# Side-chain swaps in an antibody Fv against RelE

The target was the bacterial addiction module toxin RelE.

Target sequence: MTKVIYYITSSGDNPFDKFLDSLSEQQQRKILRILTNIKVYGLTTAIPHIKKLIGTPFWEIRILGQDNIRVFYAVLLKDSILVIHGFTKKSQKTPFREIKTAMDRLNDWLDK

Starting Fv, numbered sequentially along each chain: VH: EVQLVQSGAEVKKPGSSVKVSCKASGGTFRNYVTSWVRQAPGQGLEWMGGIIHIGGDINYAQKFQGRVTITADESTSTAYMELSSLRSEDTAVYYCARADYDFPLDLDSWGQGTLVTVSS VL: NFMLTQPHSVSESPGKTVTISCTRSSGNIGNNIVYWYQQRPGSAPTTVIYRNTERPSGVPDRFSGSIDSSSNSASLTISGLKTEDEADYYCQSGKIRPFIIVFGGGTKLTVL

Folding the sequences together gives this model.
Amino acid sequence: MTKVIYYITSSGDNPFDKFLDSLSEQQQRKILRILTNIKVYGLTTAIPHIKKLIGTPFWEIRILGQDNIRVFYAVLLKDSILVIHGFTKKSQKTPFREIKTAMDRLNDWLDK
Amino acid sequence: EVQLVQSGAEVKKPGSSVKVSCKASGGTFRNYVTSWVRQAPGQGLEWMGGIIHIGGDINYAQKFQGRVTITADESTSTAYMELSSLRSEDTAVYYCARADYDFPLDLDSWGQGTLVTVSS
Amino acid sequence: NFMLTQPHSVSESPGKTVTISCTRSSGNIGNNIVYWYQQRPGSAPTTVIYRNTERPSGVPDRFSGSIDSSSNSASLTISGLKTEDEADYYCQSGKIRPFIIVFGGGTKLTVL
């Protein structure tokens, strides 16, 4: 099993859960099914949905279709991933703003 | 055609613990979510917590955090709920309810309920 | 987390129509699916509406569910009231992540 960890702010907020709350339940189920498959069966089960973001420490889970939902995660330790940022992609390129948000959160996580 | 059969009624003293079982028949146990819901006499339904059997994620309602323990045994298709430090206000009917993993909020099957009476 | 508020009791005559409200305290009612349960004394609850508006097999078409985003509420409407409809009714919603189930306080329906 792969451990799936979620980024939590120092105040206890979960930004990924807040992002999920902005989505329909159908969209939420698609995302959570992929994360559960990763947890139970490992990252190889997610191959059609994942892509390395070149030049960053992040991987991207892609919820394709009309919604263009993306979820960034980082690999922490053997069999652990940190889910750090979710957003809706409005263009073909990932906006720098989303990568910066994820980097800020990763640095916060590493600083505890 | 899922059937949920719960353990029988119990009478308990304050300060003790109770463990209620919920045996499922039909379907593949890992494909389901089990929730525990109680109802005190004359009161409404109160969610206590639940377990997503695939992956083993457990969540408790804040009110019961620290007193409730939810477990499952896949080999017997049985979920358990244990409530500790019992008080008279814990007198209630305790239900298990089951949802398909793909629709975990849809409590489409309910056990018959287990009456737990806490009396001095 | 959010709360769901229902009237404590409603009553109406046979043949009439009753509407039971379910108001969500925070966040949008439309973000999470609403379910409705009927419970008679001594029995476990049974579903009368799922996925906001759908009836399970065996539930009469005089039962209907609706969502009103402007009042942030869901409603159960029972038309052509029969004495057998006298029961307690609960709305329920929740979140998939984190996994949380929220019940309304329940409404006692009396058919006079």
């Amino acid at each position: 099993m792969t451990k799936v960890i979620y980024y939590i702010t120092s105040s206890g907020d979960n930004p990924f859960d807040k992002f999920l709350d902005s989505l329909s339940e159908q969209q939420q189920r698609k995302i959570l099914r992929i994360l559960t498959n990763i947890k139970v069966y490992g990252l190889t089960t997610a191959i059609p949905h994942i892509k390395k973001l070149i030049g960053t420490p992040f991987w991207e889970i892609r919820i394709l279709g009309q919604d263009n939902i993306r979820v960034f995660y980082a690999v922490l330790l053997k069999d652990s991933i940190l889910v750090i940022h979710g957003f809706t992609k409005k263009s073909q390129k990932t906006p720098f703003r989303e990568i910066k948000t994820a980097m800020d959160r990763l640095n916060d996580w590493l600083d505890k | 055609e899922v059937q949920l059969v719960q353990s029988g009624a119990e009478v308990k003293k304050p300060g003790s613990s109770v463990k209620v079982s919920c045996k499922a028949s039909g379907g593949t146990f890992r494909n389901y979510v089990t929730s525990w819901v109680r109802q005190a006499p004359g009161q409404g339904l109160e969610w206590m917590g639940g377990i997503i059997h695939i992956g083993g994620d457990i969540n408790y309602a804040q009110k019961f955090q620290g007193r409730v323990t939810i477990t499952a045994d896949e080999s017997t298709s049985t979920a358990y709920m244990e409530l500790s430090s019992l008080r008279s206000e814990d007198t209630a009917v305790y239900y298990c309810a089951r949802a398909d993993y793909d629709f975990p909020l849809d409590l489409d099957s309910w056990g018959q309920g287990t009456l737990v009476t806490v009396s001095s | 987390n959010f709360m769901l508020t229902q009237p404590h009791s409603v009553s109406e005559s046979p043949g009439k129509t009753v509407t039971i409200s379910c108001t969500r305290s925070s966040g949008n009612i439309g973000n999470n699916i609403v379910y409705w349960y009927q419970q008679r004394p001594g029995s476990a609850p049974t579903t009368v509406i799922y996925r906001n508006t759908e009836r399970p097999s065996g539930v009469p078409d005089r039962f209907s569910g609706s969502i009103d985003s402007s009042s942030n509420s869901a409603s159960l409407t029972i038309s052509g009231l029969k004495t057998e409809d006298e029961a307690d009714y609960y709305c329920q919603s929740g979140k998939i992540r984190p996994f949380i189930i929220v019940f309304g306080g329940g409404t006692k329906l009396t058919v006079l």

All structures and outcomes described here were computed, and none rests on a measured affinity.

## The VL CDR3 loop and the VH contacts

The first step, VL I96L, was predicted to boost binding greatly. The isoleucine in this CDR3 position had rested against target E25, R29 and L32, and leucine kept all three while also reaching Q28. The two side chains are equal in size but branch at different points, so leucine probably fitted this helical surface better. The variant became the incumbent, the best design so far and the base for the next step.

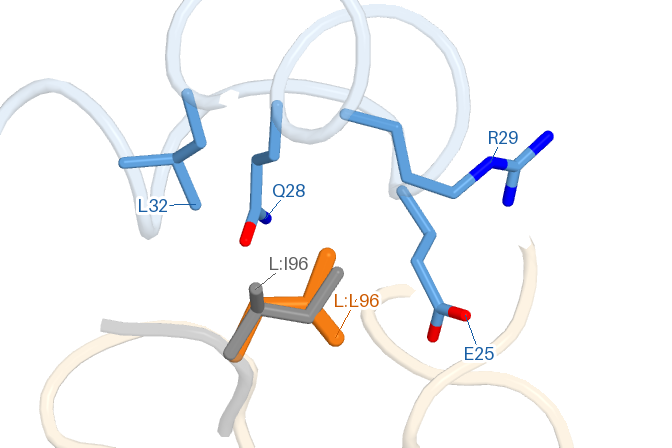
VL I96L beside target E25, Q28, R29 and L32, with the old side chain in gray, the new one in orange and target residues in blue. Throughout, dashed lines are the polar contacts of just the one model drawn; a bond that most other predictions lack is treated as absent in the text.

Step 2 combined VH G55Y, VH F103R and VL R97D, and the model rated the result far less likely to bind. In the incumbent, the VH G55 backbone hydrogen-bonded to target K39, and VH F103 lay against target R29. VL R97 touched target Y6, L20 and L32 and formed a salt bridge with D17. The variant could not be placed reliably on the target. Like-charge repulsion near target R29 and D17 was a plausible cause, although no swap was isolated.

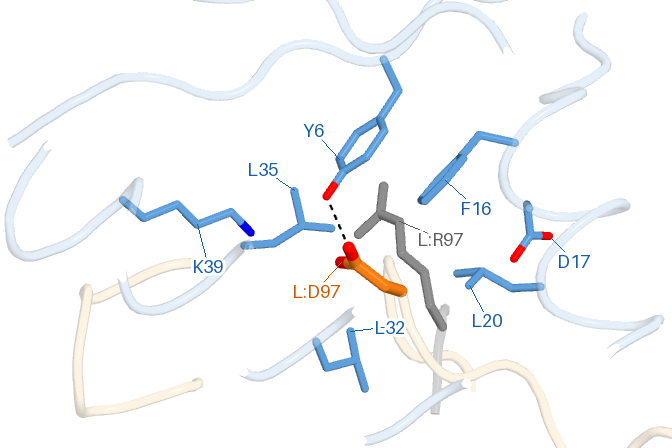
VL R97D among target residues including Y6, D17, L20 and L32.

In step 3, VH G55A, F103Q and L105V were together predicted to diminish binding. VH A55 touched target K39 without the backbone hydrogen bond, VH Q103 still met target R29, and VH V105 lost the leucine's faint contact with target E25. Elsewhere, VH I54 settled against target V40, while VH Y101 lost its hydrogen bond to target T36. The cost could not be assigned to any one of these changes.

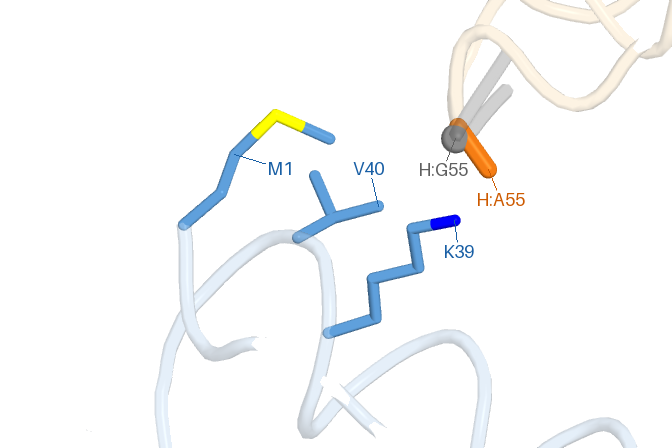
VH G55A near target M1, K39 and V40.

Step 4 introduced VH I54M, VH L105Y and VL I33K, a set predicted to be harmless but of no benefit. VH M54 made firmer contact with target T36, and VH Y105 leaned on target E25 and hydrogen-bonded to it. VL K33, however, only grazed E25, where isoleucine had supplied packing and a backbone hydrogen bond. Gains and losses may have cancelled, and the incumbent stayed.

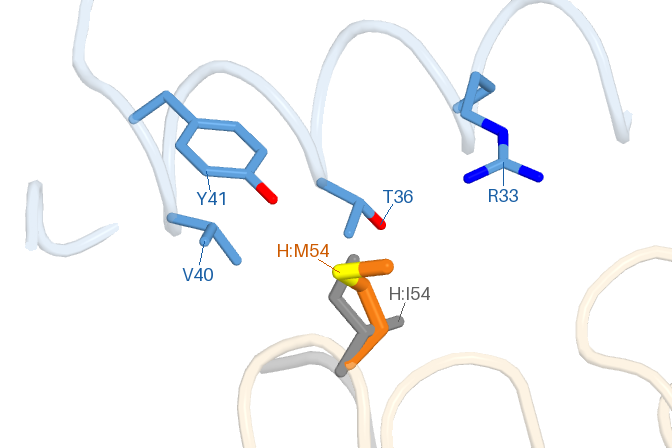
VH I54M near target R33, T36, V40 and Y41.

## Around target D21, R33 and K39

VL K95N, the only swap in step 5, was predicted to be very harmful. The lysine had formed a salt bridge with target D21, and with asparagine the model found no dependable binding arrangement. A short, neutral amide probably lacked the charge and reach to hold that aspartate.

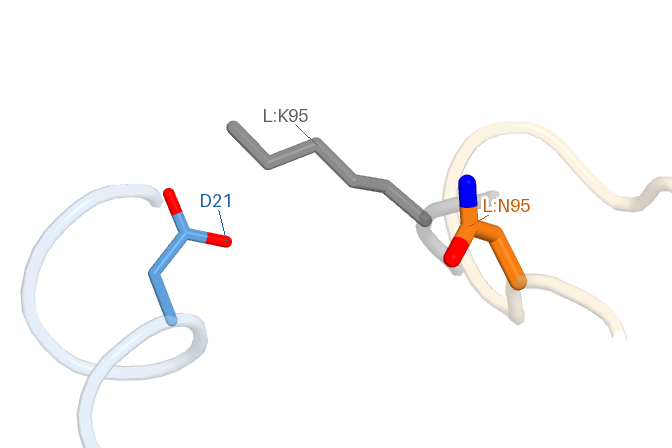
VL K95N beside target D21.

Step 6 paired VH D102T with VL N31D, and predicted binding fell sharply. VH D102 had made a salt bridge with target R33 and a backbone hydrogen bond to R29, while VL N31 had bonded to the backbone of target D21. No trustworthy complex emerged. Threonine removed a complementary charge and aspartate brought a negative charge near target D21, so either swap could have been responsible.

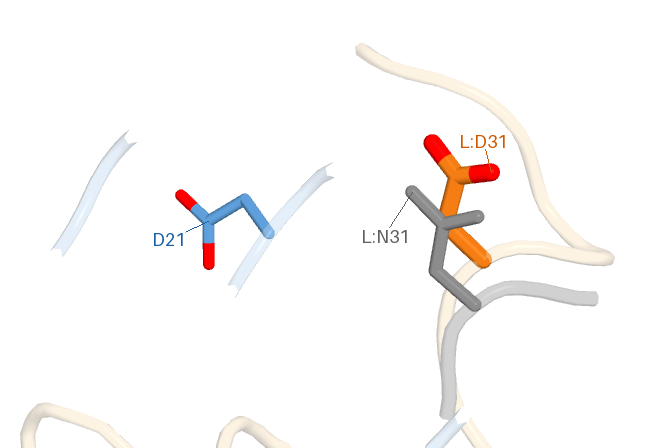
VL N31D beside target D21, with the variant overlaid on the incumbent's pose.

Step 7 tested VH G55Y alone, which left the design less likely to bind, by the model. Tyrosine lay across target T36, K39 and V40 in place of glycine's backbone hydrogen bond to K39. Broader contact thus brought no advantage, perhaps because a bulky aromatic ring fitted poorly there. The loss was smaller than in step 2, suggesting that at least one of the other swaps had added to that result.

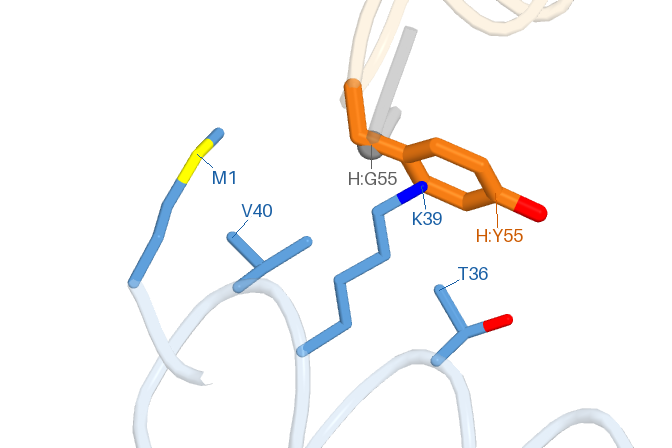
VH G55Y near target M1, T36, K39 and V40.

With VL K95Q in step 8, binding was predicted to diminish greatly. The model again failed to settle on a complex without the lysine that paired with target D21. Glutamine is longer than asparagine yet did not rescue the position, which pointed to positive charge as the important property.

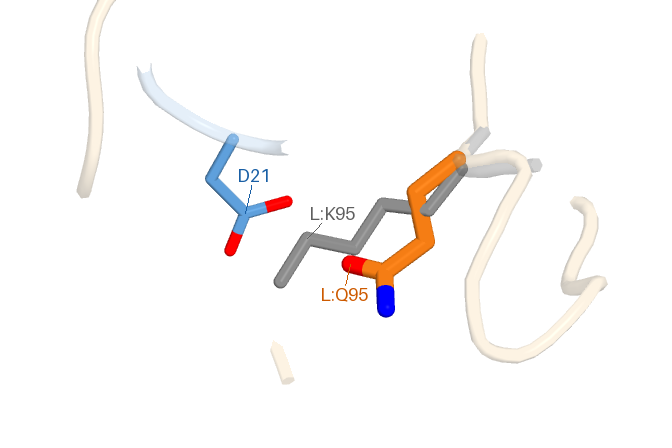
VL K95Q beside target D21, with the variant overlaid on the incumbent's pose.

## Around target D17 and T36

The swaps of step 9, VH Y101H and VL R97H, were predicted to be about neutral. VH H101 had no stable target contact, whereas tyrosine had touched and hydrogen-bonded to target T36. VL H97 stayed against target Y6, L20 and L32 and replaced the salt bridge to D17 with a hydrogen bond. Neither the tyrosine contact nor that salt bridge therefore seemed essential. The incumbent still carried only VL I96L.

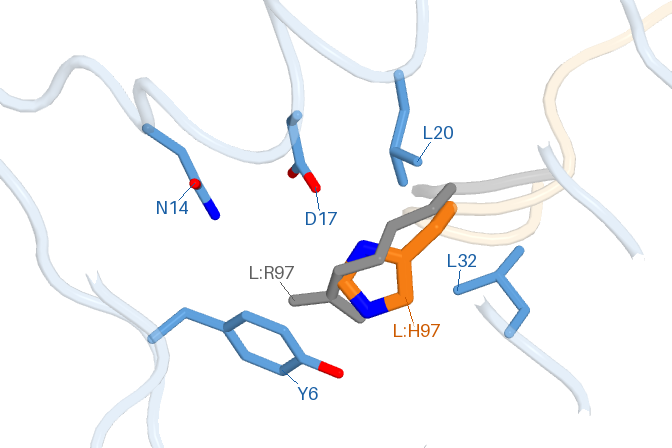
VL R97H near target Y6, N14, D17, L20 and L32.

Step 10 brought together VH G55I, VL I33Y and VL R97S, and was predicted to be helpful. VH I55 traded the backbone hydrogen bond for packing against target T36 and K39. VL Y33 preserved both the packing and the backbone bond at target E25. The small VL S97 hydrogen-bonded to target D17 and touched L32, giving up Y6 and L20.

The neighboring VL CDR1 contacts also changed. VL N31 exchanged its bond to the target D21 backbone for bonds to the L23 backbone and Q28, and VL N32 gained one to target E25. This richer network may have contributed, but no swap could be credited alone. All three passed into the new incumbent.

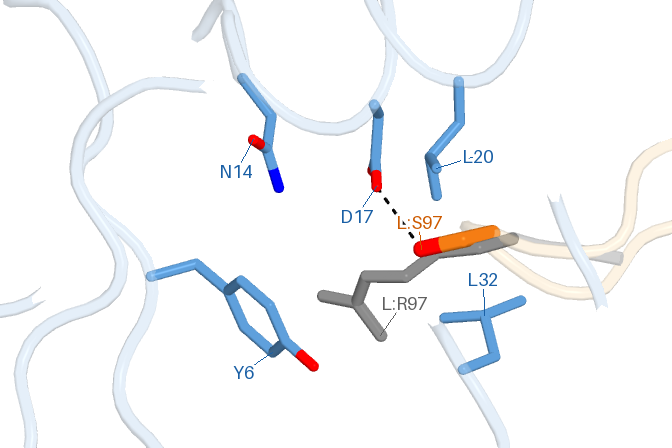
VL R97S near target Y6, N14, D17, L20 and L32.

In step 11, VH I54Q with VL P98N made binding far less likely, by the model. VH I54 had only brushed target T36 and V40, VL P98 had rested on target D17, and neither replacement held a lasting contact. VH I55 also came away from target T36 and K39, VL N31 switched from the target L23 backbone back to D21, and VL S97 reached target L20. These wider effects suggested that the nonpolar isoleucine, the rigid proline or both had helped position their loops.

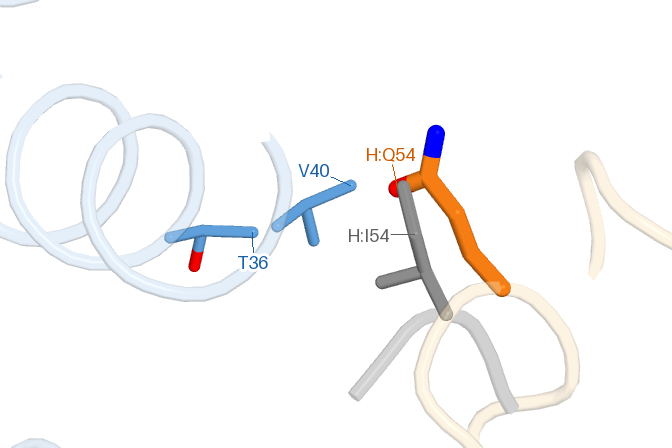
VH I54Q near target T36 and V40.

Step 12, VH I55D, left predicted binding essentially unchanged. Aspartate gave up contact with target T36 but stayed against K39 and formed a salt bridge with it. Meanwhile, VH D57 lost its own bridge to that lysine. One charge pair apparently just replaced another, and the isoleucine was retained.

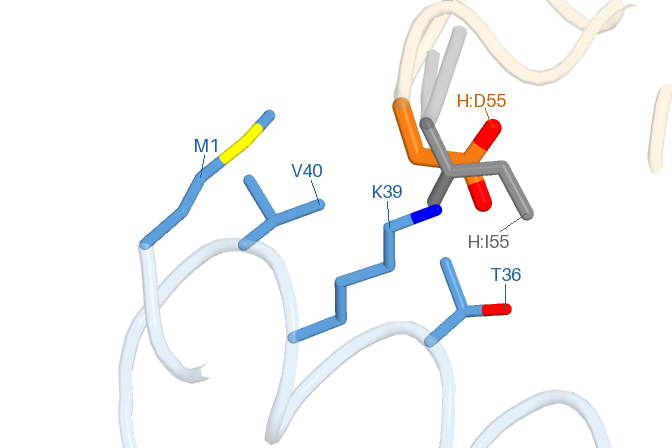
VH I55D near target M1, T36, K39 and V40.

VL L96A and S97R, combined in step 13, were predicted to be very harmful. VL L96 had nestled against target E25 and L32, and VL S97 had engaged target D17 and L32. The variant's own placement was too uncertain to interpret. Since an earlier incumbent had accommodated arginine at VL 97, loss of the leucine's nonpolar bulk was the likelier cause, though it was not tested separately.

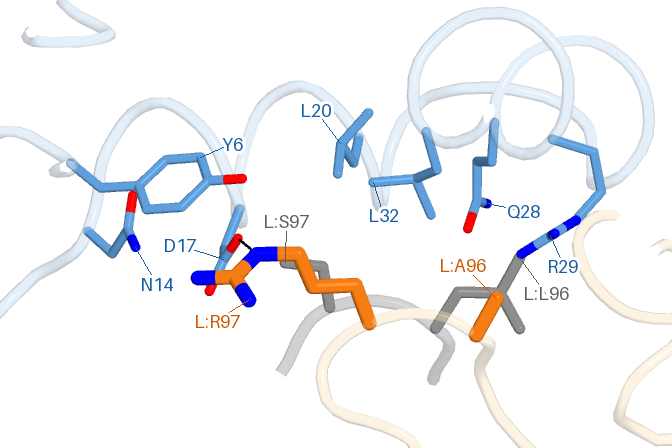
VL L96A and S97R among target residues including D17, L20, Q28, R29 and L32.

## VL CDR1 and target D21 to Q28

Step 14 joined VH Y101K to VL N31H and was predicted to boost binding. VL H31 kept the asparagine's contact with target L23 and its backbone hydrogen bonds to E25 and Q28. It added packing against target S22 and bonded to the backbone of D21 instead of L23. VH K101 lost the tyrosine's hold on target T36 and found no regular partner. VH I55 also left T36, while VH I54 closed on target V40. The histidine ring may have suited this turn of the target, although the lysine's share remained unknown. Both swaps entered the incumbent.

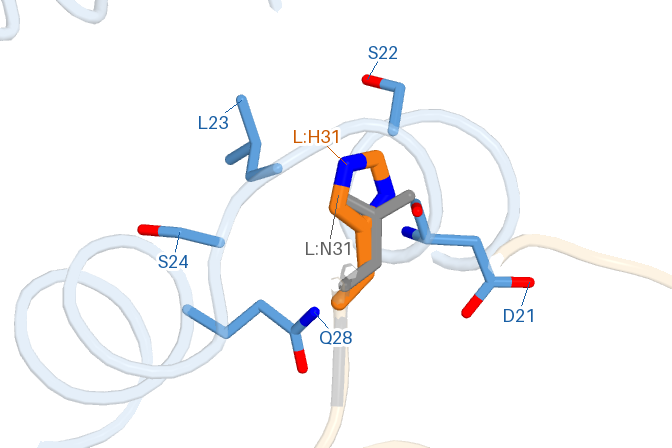
VL N31H near target D21, S22, L23, S24 and Q28.

In step 15, VH I54M and VL H31Y were predicted to diminish binding greatly. Methionine touched target V40 as isoleucine had. VL Y31 lay against target D21 and S22 and kept the backbone bonds to E25 and Q28, but lost the L23 contact and the hydrogen bond to D21. VH I54M had been part of a neutral set in step 4, so the larger ring at VL 31 was the stronger suspect. Neither swap was kept.

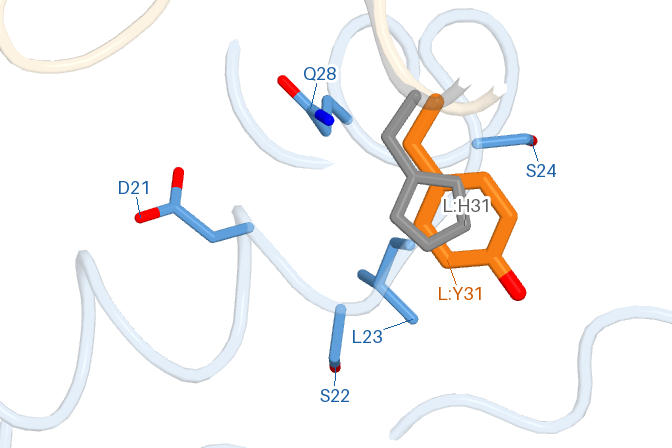
VL H31Y near target D21, S22, L23, S24 and Q28.

## The interface as a whole

The best design was the incumbent from step 14, carrying VH G55I and Y101K with VL N31H, I33Y, I96L and R97S. By the model, it was far more likely to bind than the starting Fv, and its interface was predicted with confidence.

Final sequence: VH: EVQLVQSGAEVKKPGSSVKVSCKASGGTFRNYVTSWVRQAPGQGLEWMGGIIHIIGDINYAQKFQGRVTITADESTSTAYMELSSLRSEDTAVYYCARADKDFPLDLDSWGQGTLVTVSS VL: NFMLTQPHSVSESPGKTVTISCTRSSGNIGHNYVYWYQQRPGSAPTTVIYRNTERPSGVPDRFSGSIDSSSNSASLTISGLKTEDEADYYCQSGKLSPFIIVFGGGTKLTVL

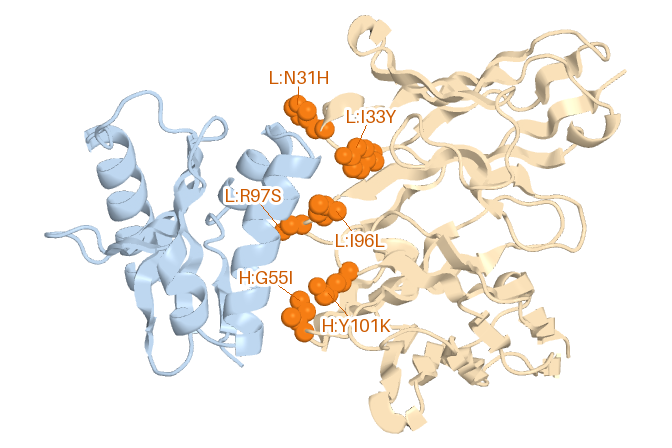
The final complex, with the target in pale blue, the binder in pale orange and side chains that differ from the start as orange spheres.

The predictions most clearly favored a positively charged lysine at VL 95, opposite target D21, and a leucine at VL 96, against target E25 and L32. Combined swaps gave weaker support for histidine at VL 31 along target D21 to L23, and for proline at VL 98 on target D17. On the same kind of evidence, they favored an acidic VH 102 facing target R33, an aromatic VH 103 on target R29 and a nonpolar VH 54 near target V40.

Other positions allowed more choice. VL 97 accepted arginine, histidine or serine, each able to make a polar contact with target D17. VL 33 held target E25 with either isoleucine or tyrosine, VH 55 took isoleucine or aspartate beside target K39, and VH 101 needed no steady contact. The predictions argued against neutral amides at VL 95 and tyrosine at VH 55. Less directly, they disfavored shrinking VL 96, placing tyrosine at VL 31, or putting acidic side chains next to target D17 and D21.